Side-chain swaps in a minibinder against an Acidocella needle protein co-chaperone

The starting design is a 93-residue minibinder that lays its second and third helices against a largely helical target, an EscE/YscE/SsaE family type III secretion system needle protein co-chaperone from Acidocella.

Target sequence: MDLNEALEADWIKIRAILKDQLKSLAQEKHPPVAGQSAEAAHAQAVERAHRLIAECESIITIYSRRA

Starting binder sequence: MEEEDIEEEFIRILERLLRRSEDAELVLIFERSFLAIFDVLDNLFFKTNNSTDSRSKRKYKNNFEQVKKKFLRNFQLFLELEEEEEEEEEEEQ

Predicted starting complex, target first:
Amino acid sequence: MDLNEALEADWIKIRAILKDQLKSLAQEKHPPVAGQSAEAAHAQAVERAHRLIAECESIITIYSRRA
Amino acid sequence: MEEEDIEEEFIRILERLLRRSEDAELVLIFERSFLAIFDVLDNLFFKTNNSTDSRSKRKYKNNFEQVKKKFLRNFQLFLELEEEEEEEEEEEQ
């Protein structure tokens, strides 16, 4: 297996984990827990997951081009 | 020992590849990839530690272990590449 193909496959799986994290965050949209810090932490987690997914997609594209 | 030791070893390996590799793009993408994996692990570690719901905590911990496996595999592949290059440049200089 080519090194670029192996790394691409791993990053695709990492992206899938992050996308599943986003899905889980959306399903937790009813935390009855009061507190602005909890809501802010949730929004920050969503934003971070989006950034990491974008990074994964960029890395996947590079490895795919090189394969 | 895990985070600090792994980071130091990665930096050392990366410096050697930057000095020797003719494929600068590969070296840079390895560095970028490694930093991104570390960032993903940090994200999942943070979620695991800050979750109070046991079901969510278990889910994030499982995700962390899956990414950790990918991290270790990527690191092992990188070490094998360095080992092959080191063998070819057996002598100094």

Binder helix 2 runs across target W11, I14, L52 and I62 and forms salt bridges with target R48, E55, R65 and R66. Helix 3 follows the target from L3 to D20. All structures and effects described here come from computational prediction, and real binding may differ. Each variant is built on the running best, and its swaps, always in the binder, are kept only if it improves on that design.

K70L vs. the running best, here the starting design: predicted to be stronger. Binder K70 on helix 3 lies against target D10, K13 and I14, with its positive charge close to that of K13. Leucine touches the same residues, so the gain probably comes from removing the repulsion while offering I14 a nonpolar neighbor. K70L is carried forward.

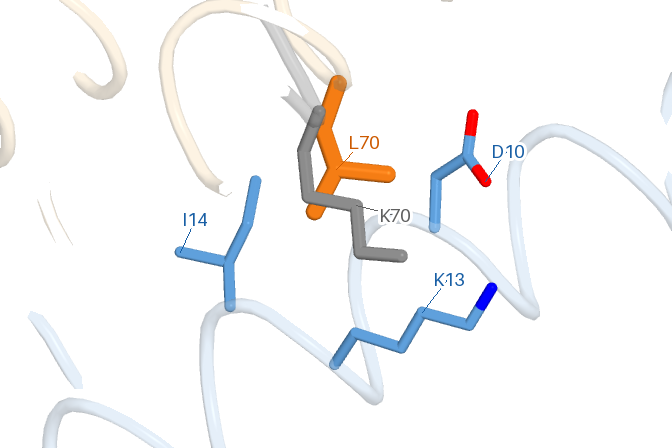
K70L beside target D10, K13 and I14, with the old side chain in gray, the new one in orange and target residues in blue. The close-ups each come from a single predicted structure, whose polar contacts are dashed; a bond that most other predictions lack is treated as absent in the text.

Against the target, the L81M variant is predicted to perform worse than the running best. Both side chains rest on target L3, far along binder helix 3, so the contacts do not explain the difference. The more flexible methionine may cost more to hold in place. L81 stays.

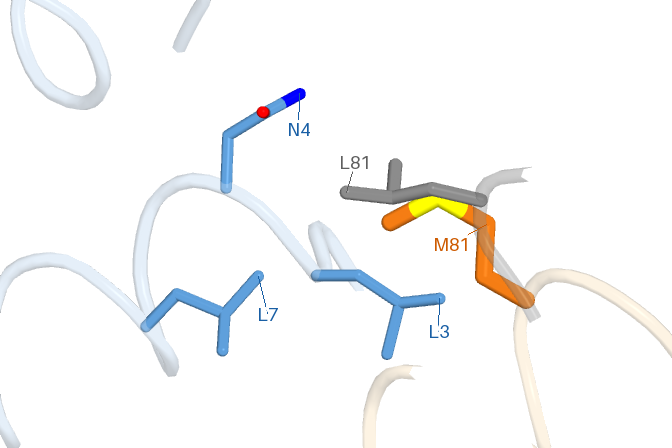
L81M with target L3, N4 and L7.

In the I37V variant, the binder's modelled hold on the target is weaker. I37 on helix 2 reaches both target W11 and I14, whereas valine, one carbon smaller, reaches only W11. Binder V67 and E80 gain contacts elsewhere, but these apparently do not make up for a less well filled hydrophobic patch. I37 is retained.

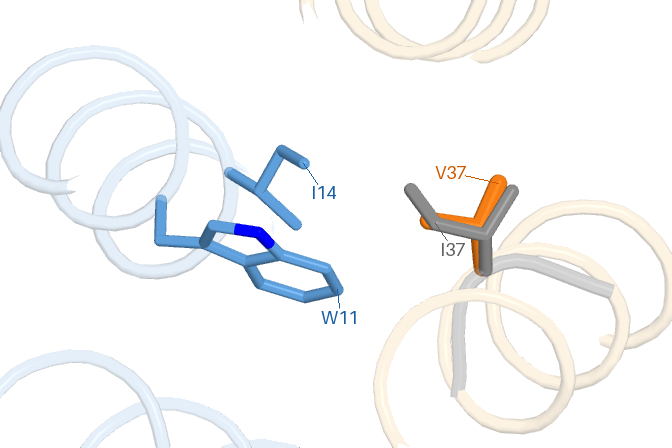
I37V with target W11 and I14.

The L70H substitution reduces predicted affinity for the target. Histidine keeps leucine's contacts with target D10, K13 and I14 and adds a hydrogen bond to D10, while binder K47 gains a salt bridge to target E28. Taken with the lysine result, this suggests that nonpolar character matters more at position 70 than an extra polar bond. Leucine remains.

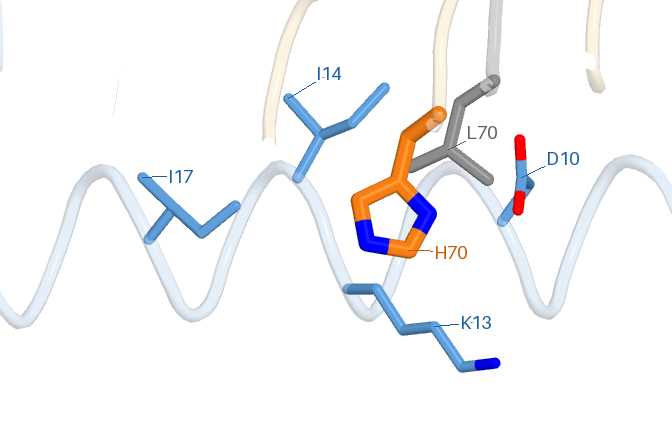
L70H among target D10, K13, I14 and I17.

S33F, Q66E and E85Q together vs. the running best: predicted to be far weaker, with no reliable placement of the binder. In the running best, S33 sits against target W11, Q66 touches target I17, and E85 has no consistent partner. A phenyl ring may be too large beside W11, and a charge may be unwelcome beside I17, but the effects cannot be separated. None of the swaps is kept.

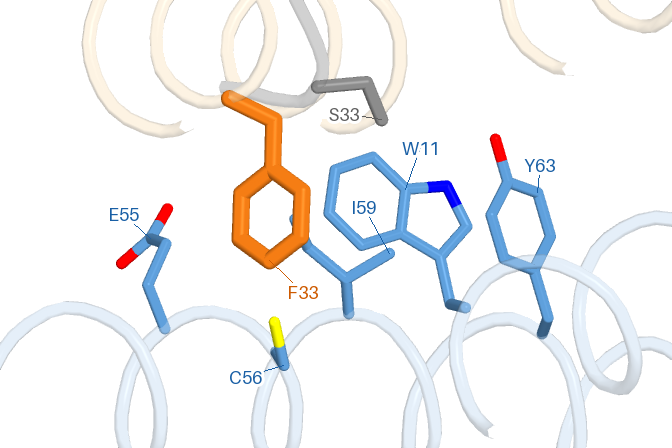
S33F, with the variant superimposed on the earlier design's pose, near target W11, E55, C56, I59 and Y63.

The I29R variant is computed to perform far worse against the target than the running best. I29 on helix 2 nestles against target I62 and Y63, while arginine touches only I62 and the binder shifts position. Binder E25 loses its salt bridges to target R65 and R66, and binder R32 its hydrogen bond to target S58. A long, charged side chain on this hydrophobic patch seems to unsettle the surrounding polar contacts too. I29 stays.

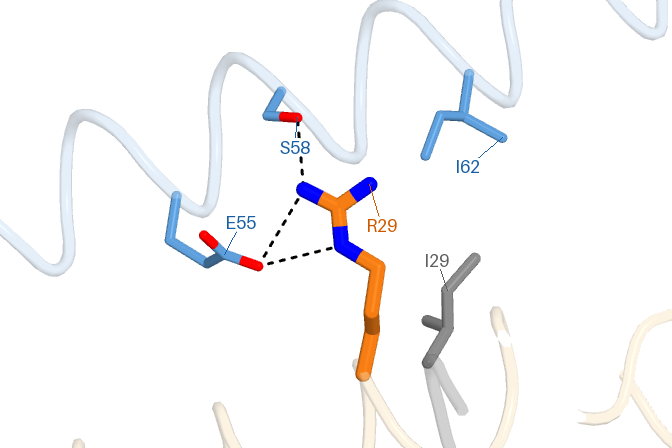
I29R, with the old binder superimposed on the new pose, near target E55, S58 and I62.

With A36R, the binder's expected hold on the target is weaker. Arginine preserves the alanine's contact with target W11 and adds a salt bridge to target E55, but binder D39 loses its bridge to target R48. Since binder R32 already pairs with E55 in the running best, a second arginine may add little while crowding the middle of helix 2. Alanine is retained.

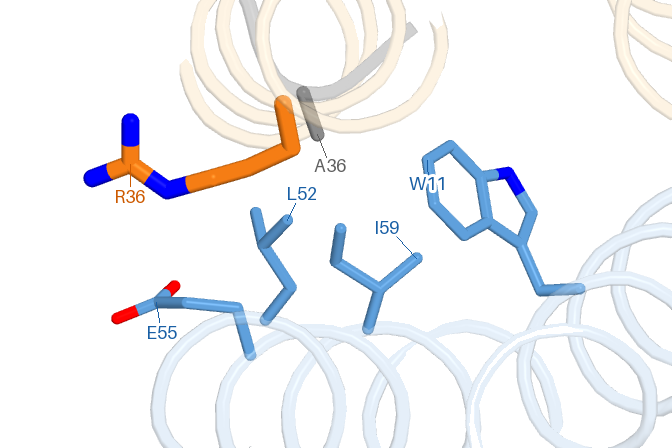
A36R with target W11, L52, E55 and I59.

The D42F substitution lowers the computed affinity. D42 on helix 2 forms a salt bridge with target R48, which phenylalanine only grazes, and binder D39 also loses its backbone hydrogen bond with R48. The target arginine appears better served by a carboxylate than by an aromatic ring, and D42 stays.

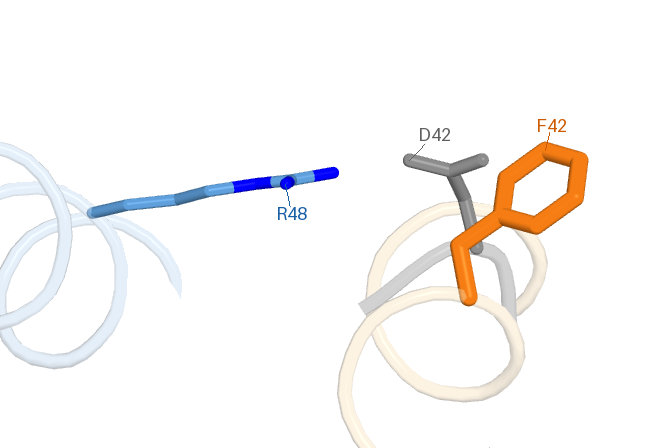
D42F beside target R48.

S56F, N63R and V67I together vs. the running best: stronger in the prediction. All three lie on helix 3. S56 has no stable partner, whereas phenylalanine lies against target S24, Q27 and E28. Arginine keeps the contact of N63 with target I17, extends to D20 and Q21, and hydrogen bonds to Q21 and S24. Isoleucine turns valine's marginal contact with I17 into packing against both I14 and I17.

Some contacts are lost, including the salt bridge from binder K59 to target D20 and the hydrogen bond from binder N43 to target Q21. Broader coverage of this target helix probably outweighs them, though no single swap can be credited. All three are carried forward.

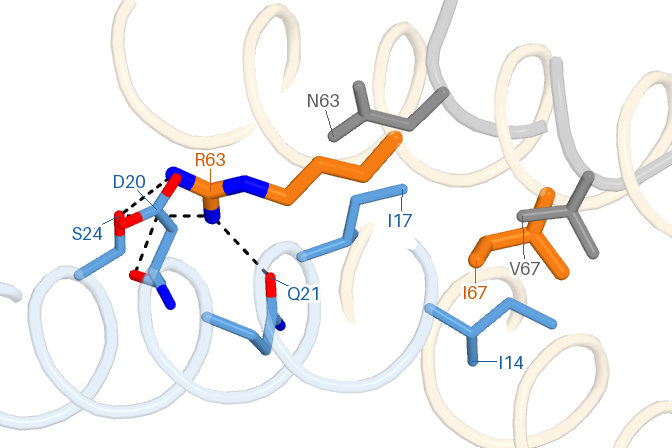
N63R and V67I with target I14, I17, D20, Q21 and S24.

The variant combining I29R, S33A and N43F is predicted to perform far worse than the running best, and no dependable bound arrangement emerges. The swaps alter helix 2 where I29 meets target I62 and Y63, S33 meets W11, and N43 meets A45 and R48. I29R is already very damaging alone and could account for the result, so little can be concluded about the other two. All are discarded.

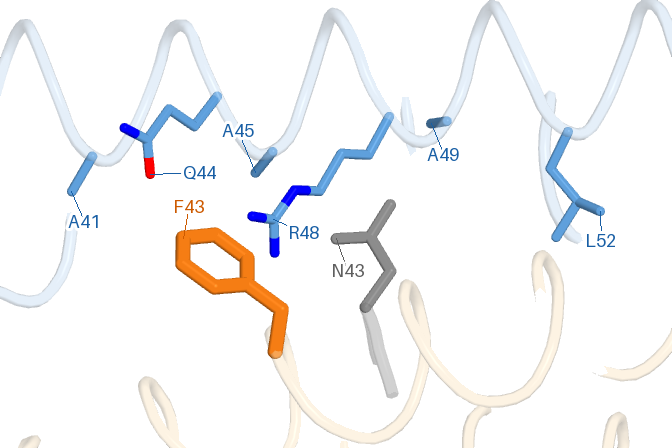
N43F near target A41, Q44, A45, R48, A49 and L52.

In the R63Q and R73F variant, the modelled hold on the target is weaker. Glutamine still touches target I17 and hydrogen bonds to D20, but gives up arginine's bonds to Q21 and S24. Further along helix 3, phenylalanine only brushes target D10, where R73 forms a salt bridge. The swap does remove a positive charge near target K13, but the lost polar contacts at either site could outweigh that. Both arginines stay.

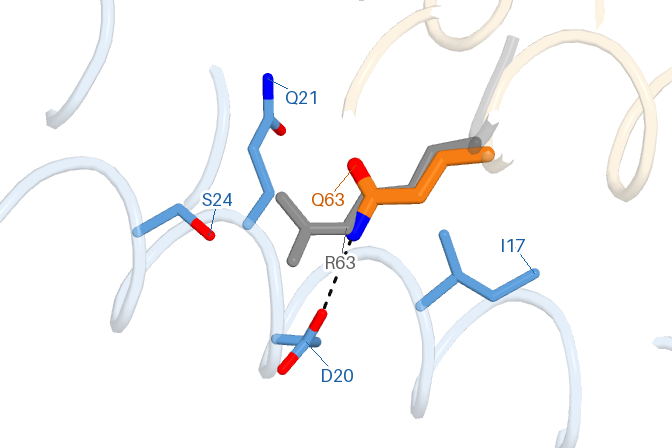
R63Q with target I17, D20, Q21 and S24.

The substitutions A36I, I37W and L44S together reduce the expected affinity. Isoleucine at 36 extends from target W11 to L52 and E55. However, tryptophan at 37 makes no consistent target contact in place of isoleucine's packing on W11 and I14, and serine at 44 loses leucine's contact with target Q21. A larger side chain evidently need not fill a site better, although the loss cannot be assigned to one swap. The running best is unchanged.

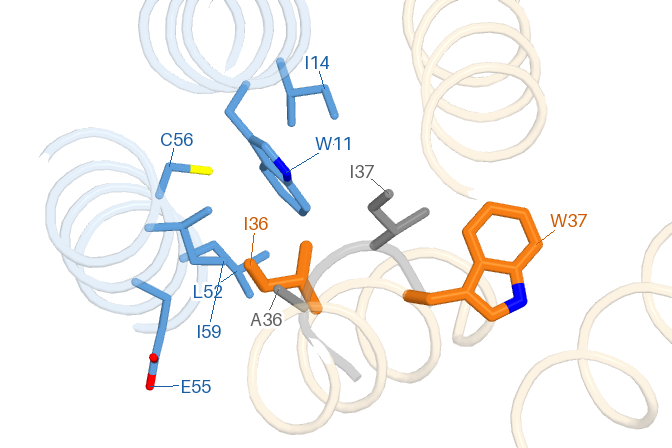
A36I and I37W with target W11, I14, L52, E55, C56 and I59.

S33H vs. the running best: predicted to be weaker. Histidine keeps serine's contact with target W11 and adds I59, but binder E25 loses its contacts with target I62 and R66, including the salt bridge to R66. The ring may push this end of helix 2 out of place, which would also fit the earlier variant containing S33F. Serine remains.

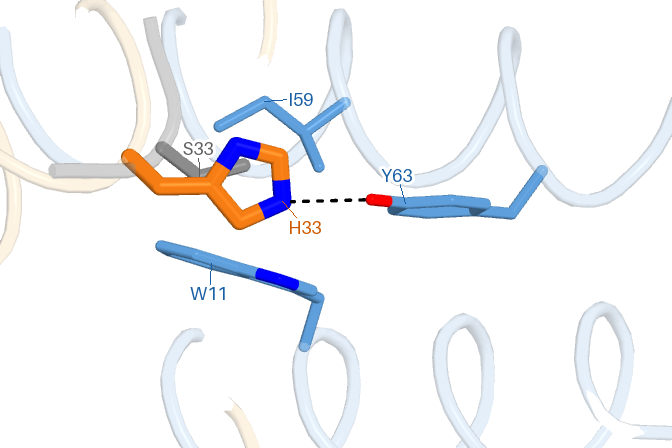
S33H with target W11, I59 and Y63.

Against the target, the N43L variant is computed to perform better than the running best. N43 on helix 2 hydrogen bonds to the backbone of target A45 and touches R48. Leucine gives up that bond and fits against A45, R48 and A49. The two alanines and the arginine's aliphatic stem offer a largely nonpolar surface, which likely suits leucine enough to offset a few contacts lost elsewhere. N43L is carried forward.

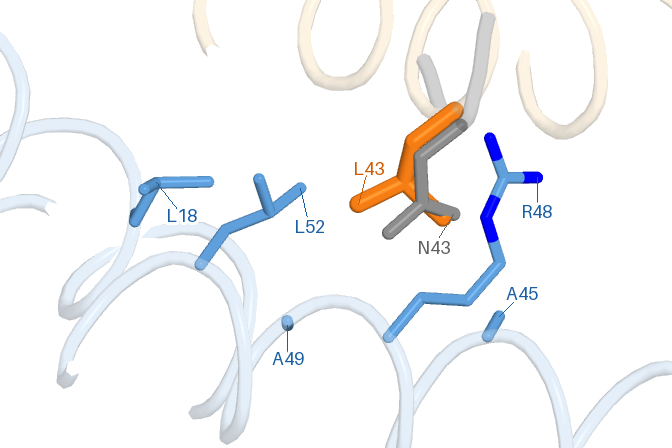
N43L with target L18, A45, R48, A49 and L52.

With R32L, R73M and L81I, the binder's predicted hold is far weaker. Leucine at 32 loses the salt bridge to target E55 and the hydrogen bond to S58, and scarcely reaches I59. Methionine at 73 loses the salt bridge to target D10, while isoleucine at 81 keeps the contact with target L3. Removing a charge pair from each binding helix is the likeliest cause, though the shares are unknown. None is kept.

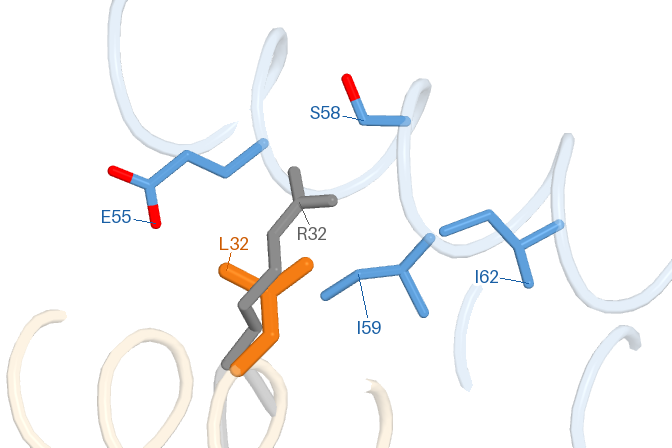
R32L with target E55, S58, I59 and I62.

The substitutions D39S, L44I and E80H together reduce modelled affinity. Serine at 39 keeps the backbone hydrogen bond with target R48 and the contact with L52, but cannot form aspartate's salt bridge to R48. Isoleucine at 44 only skims target Q21, which leucine contacts fully. Histidine at 80 meets target L3 more closely than glutamate does, apparently not enough to compensate. All three are dropped.

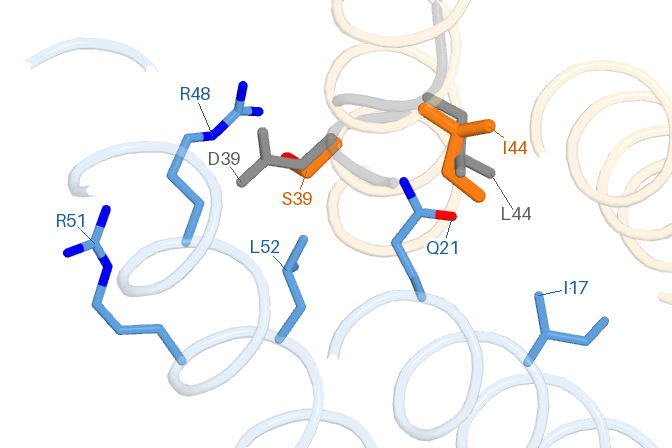
D39S and L44I with target I17, Q21, R48, R51 and L52.

F78K vs. the running best: computed to be far weaker, with the binder no longer confidently placed. F78 on helix 3 lies against target L7. Lysine replaces a flat ring with a flexible, charged chain, which plausibly suits neither that leucine nor the nearby positive charge of target R66. The swap is not kept.

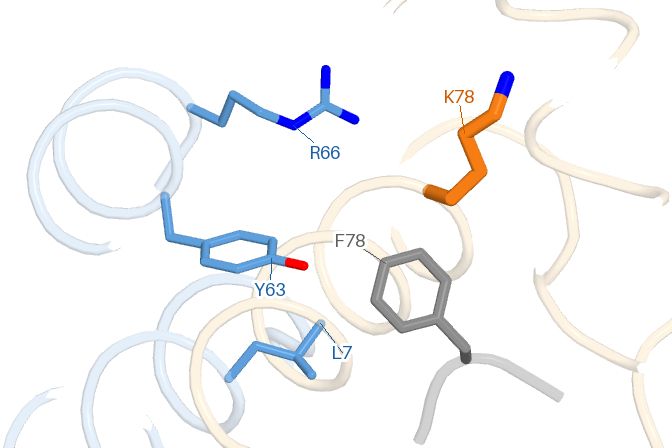
F78K, with the variant superimposed on the earlier design's pose, near target L7, Y63 and R66.

The variant with K47Q and F78H is predicted to perform better than the running best. Glutamine on helix 2 keeps lysine's contact with target L25 but loses A45 and the salt bridge to E28. Histidine retains phenylalanine's contact with target L7 and also touches and hydrogen bonds to target Y63, while binder N74 gains a hydrogen bond to target W11. Unlike lysine, histidine preserves a ring at 78, which may explain why it is accommodated. The new bonds are a plausible source of the gain, but neither swap is tested alone. Both are carried forward.

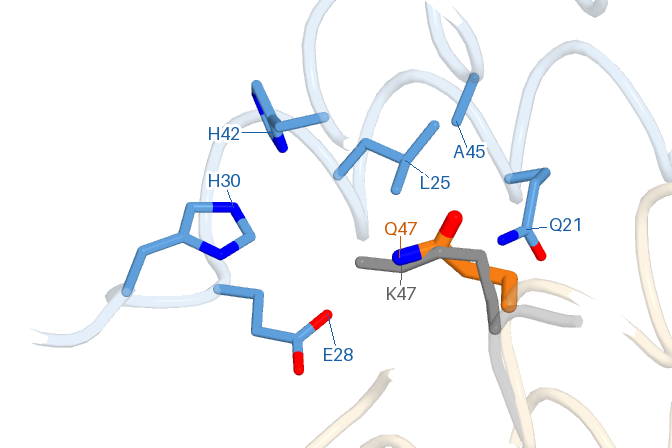
K47Q with target Q21, L25, E28, H30, H42 and A45.

This variant is the best design overall, combining N43L, K47Q, S56F, N63R, V67I, K70L and F78H. It is predicted to bind far better than the starting design, and its interface is modelled with confidence.

Final binder sequence: MEEEDIEEEFIRILERLLRRSEDAELVLIFERSFLAIFDVLDLLFFQTNNSTDSRFKRKYKNRFEQIKKLFLRNFQLHLELEEEEEEEEEEEQ

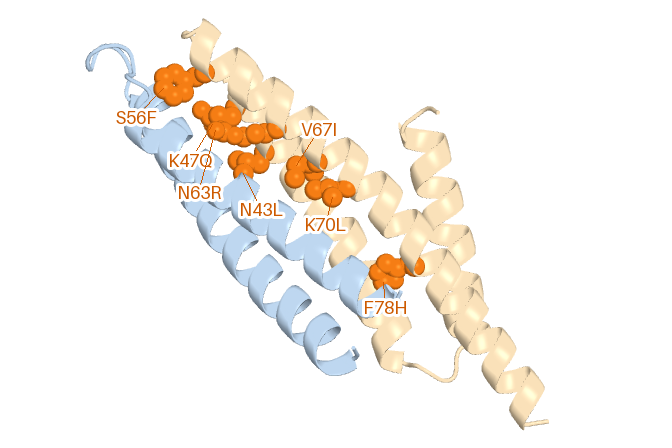
The whole final complex, with the target in pale blue, the binder in pale orange and the side chains that differ from the start as orange spheres.

For this target, the predictions favor a hydrophobic center of well-fitted side chains. On the binder, that means isoleucine at 29 against target I62 and Y63, isoleucine at 37 against W11 and I14, and leucine at 43, 70 and 81 against the target surfaces around A45, I14 and L3, respectively. Binder positions 33 and 36, facing target W11, do best as small residues. Position 78 appears to want a ring against target L7, with histidine also able to bond to Y63. Binder F56, R63 and I67 are favored as a group along the target stretch from I14 to E28.

Around that center, the predictions favor keeping the charge pairs: binder E25 with target R65 and R66, binder R32 with target E55, binder D39 and D42 with target R48, and binder R73 with target D10. Evidence from a lone swap exists only for D42, and the bridge from binder K47 proves dispensable. The changes to avoid are long positively charged side chains at 29, 36, 70 or 78, bulk at 33, a smaller residue at 37, and a ring in place of the acid at 42. An added hydrogen bond or salt bridge does not by itself improve predicted binding, particularly where it comes at the cost of nonpolar packing or a neighboring contact.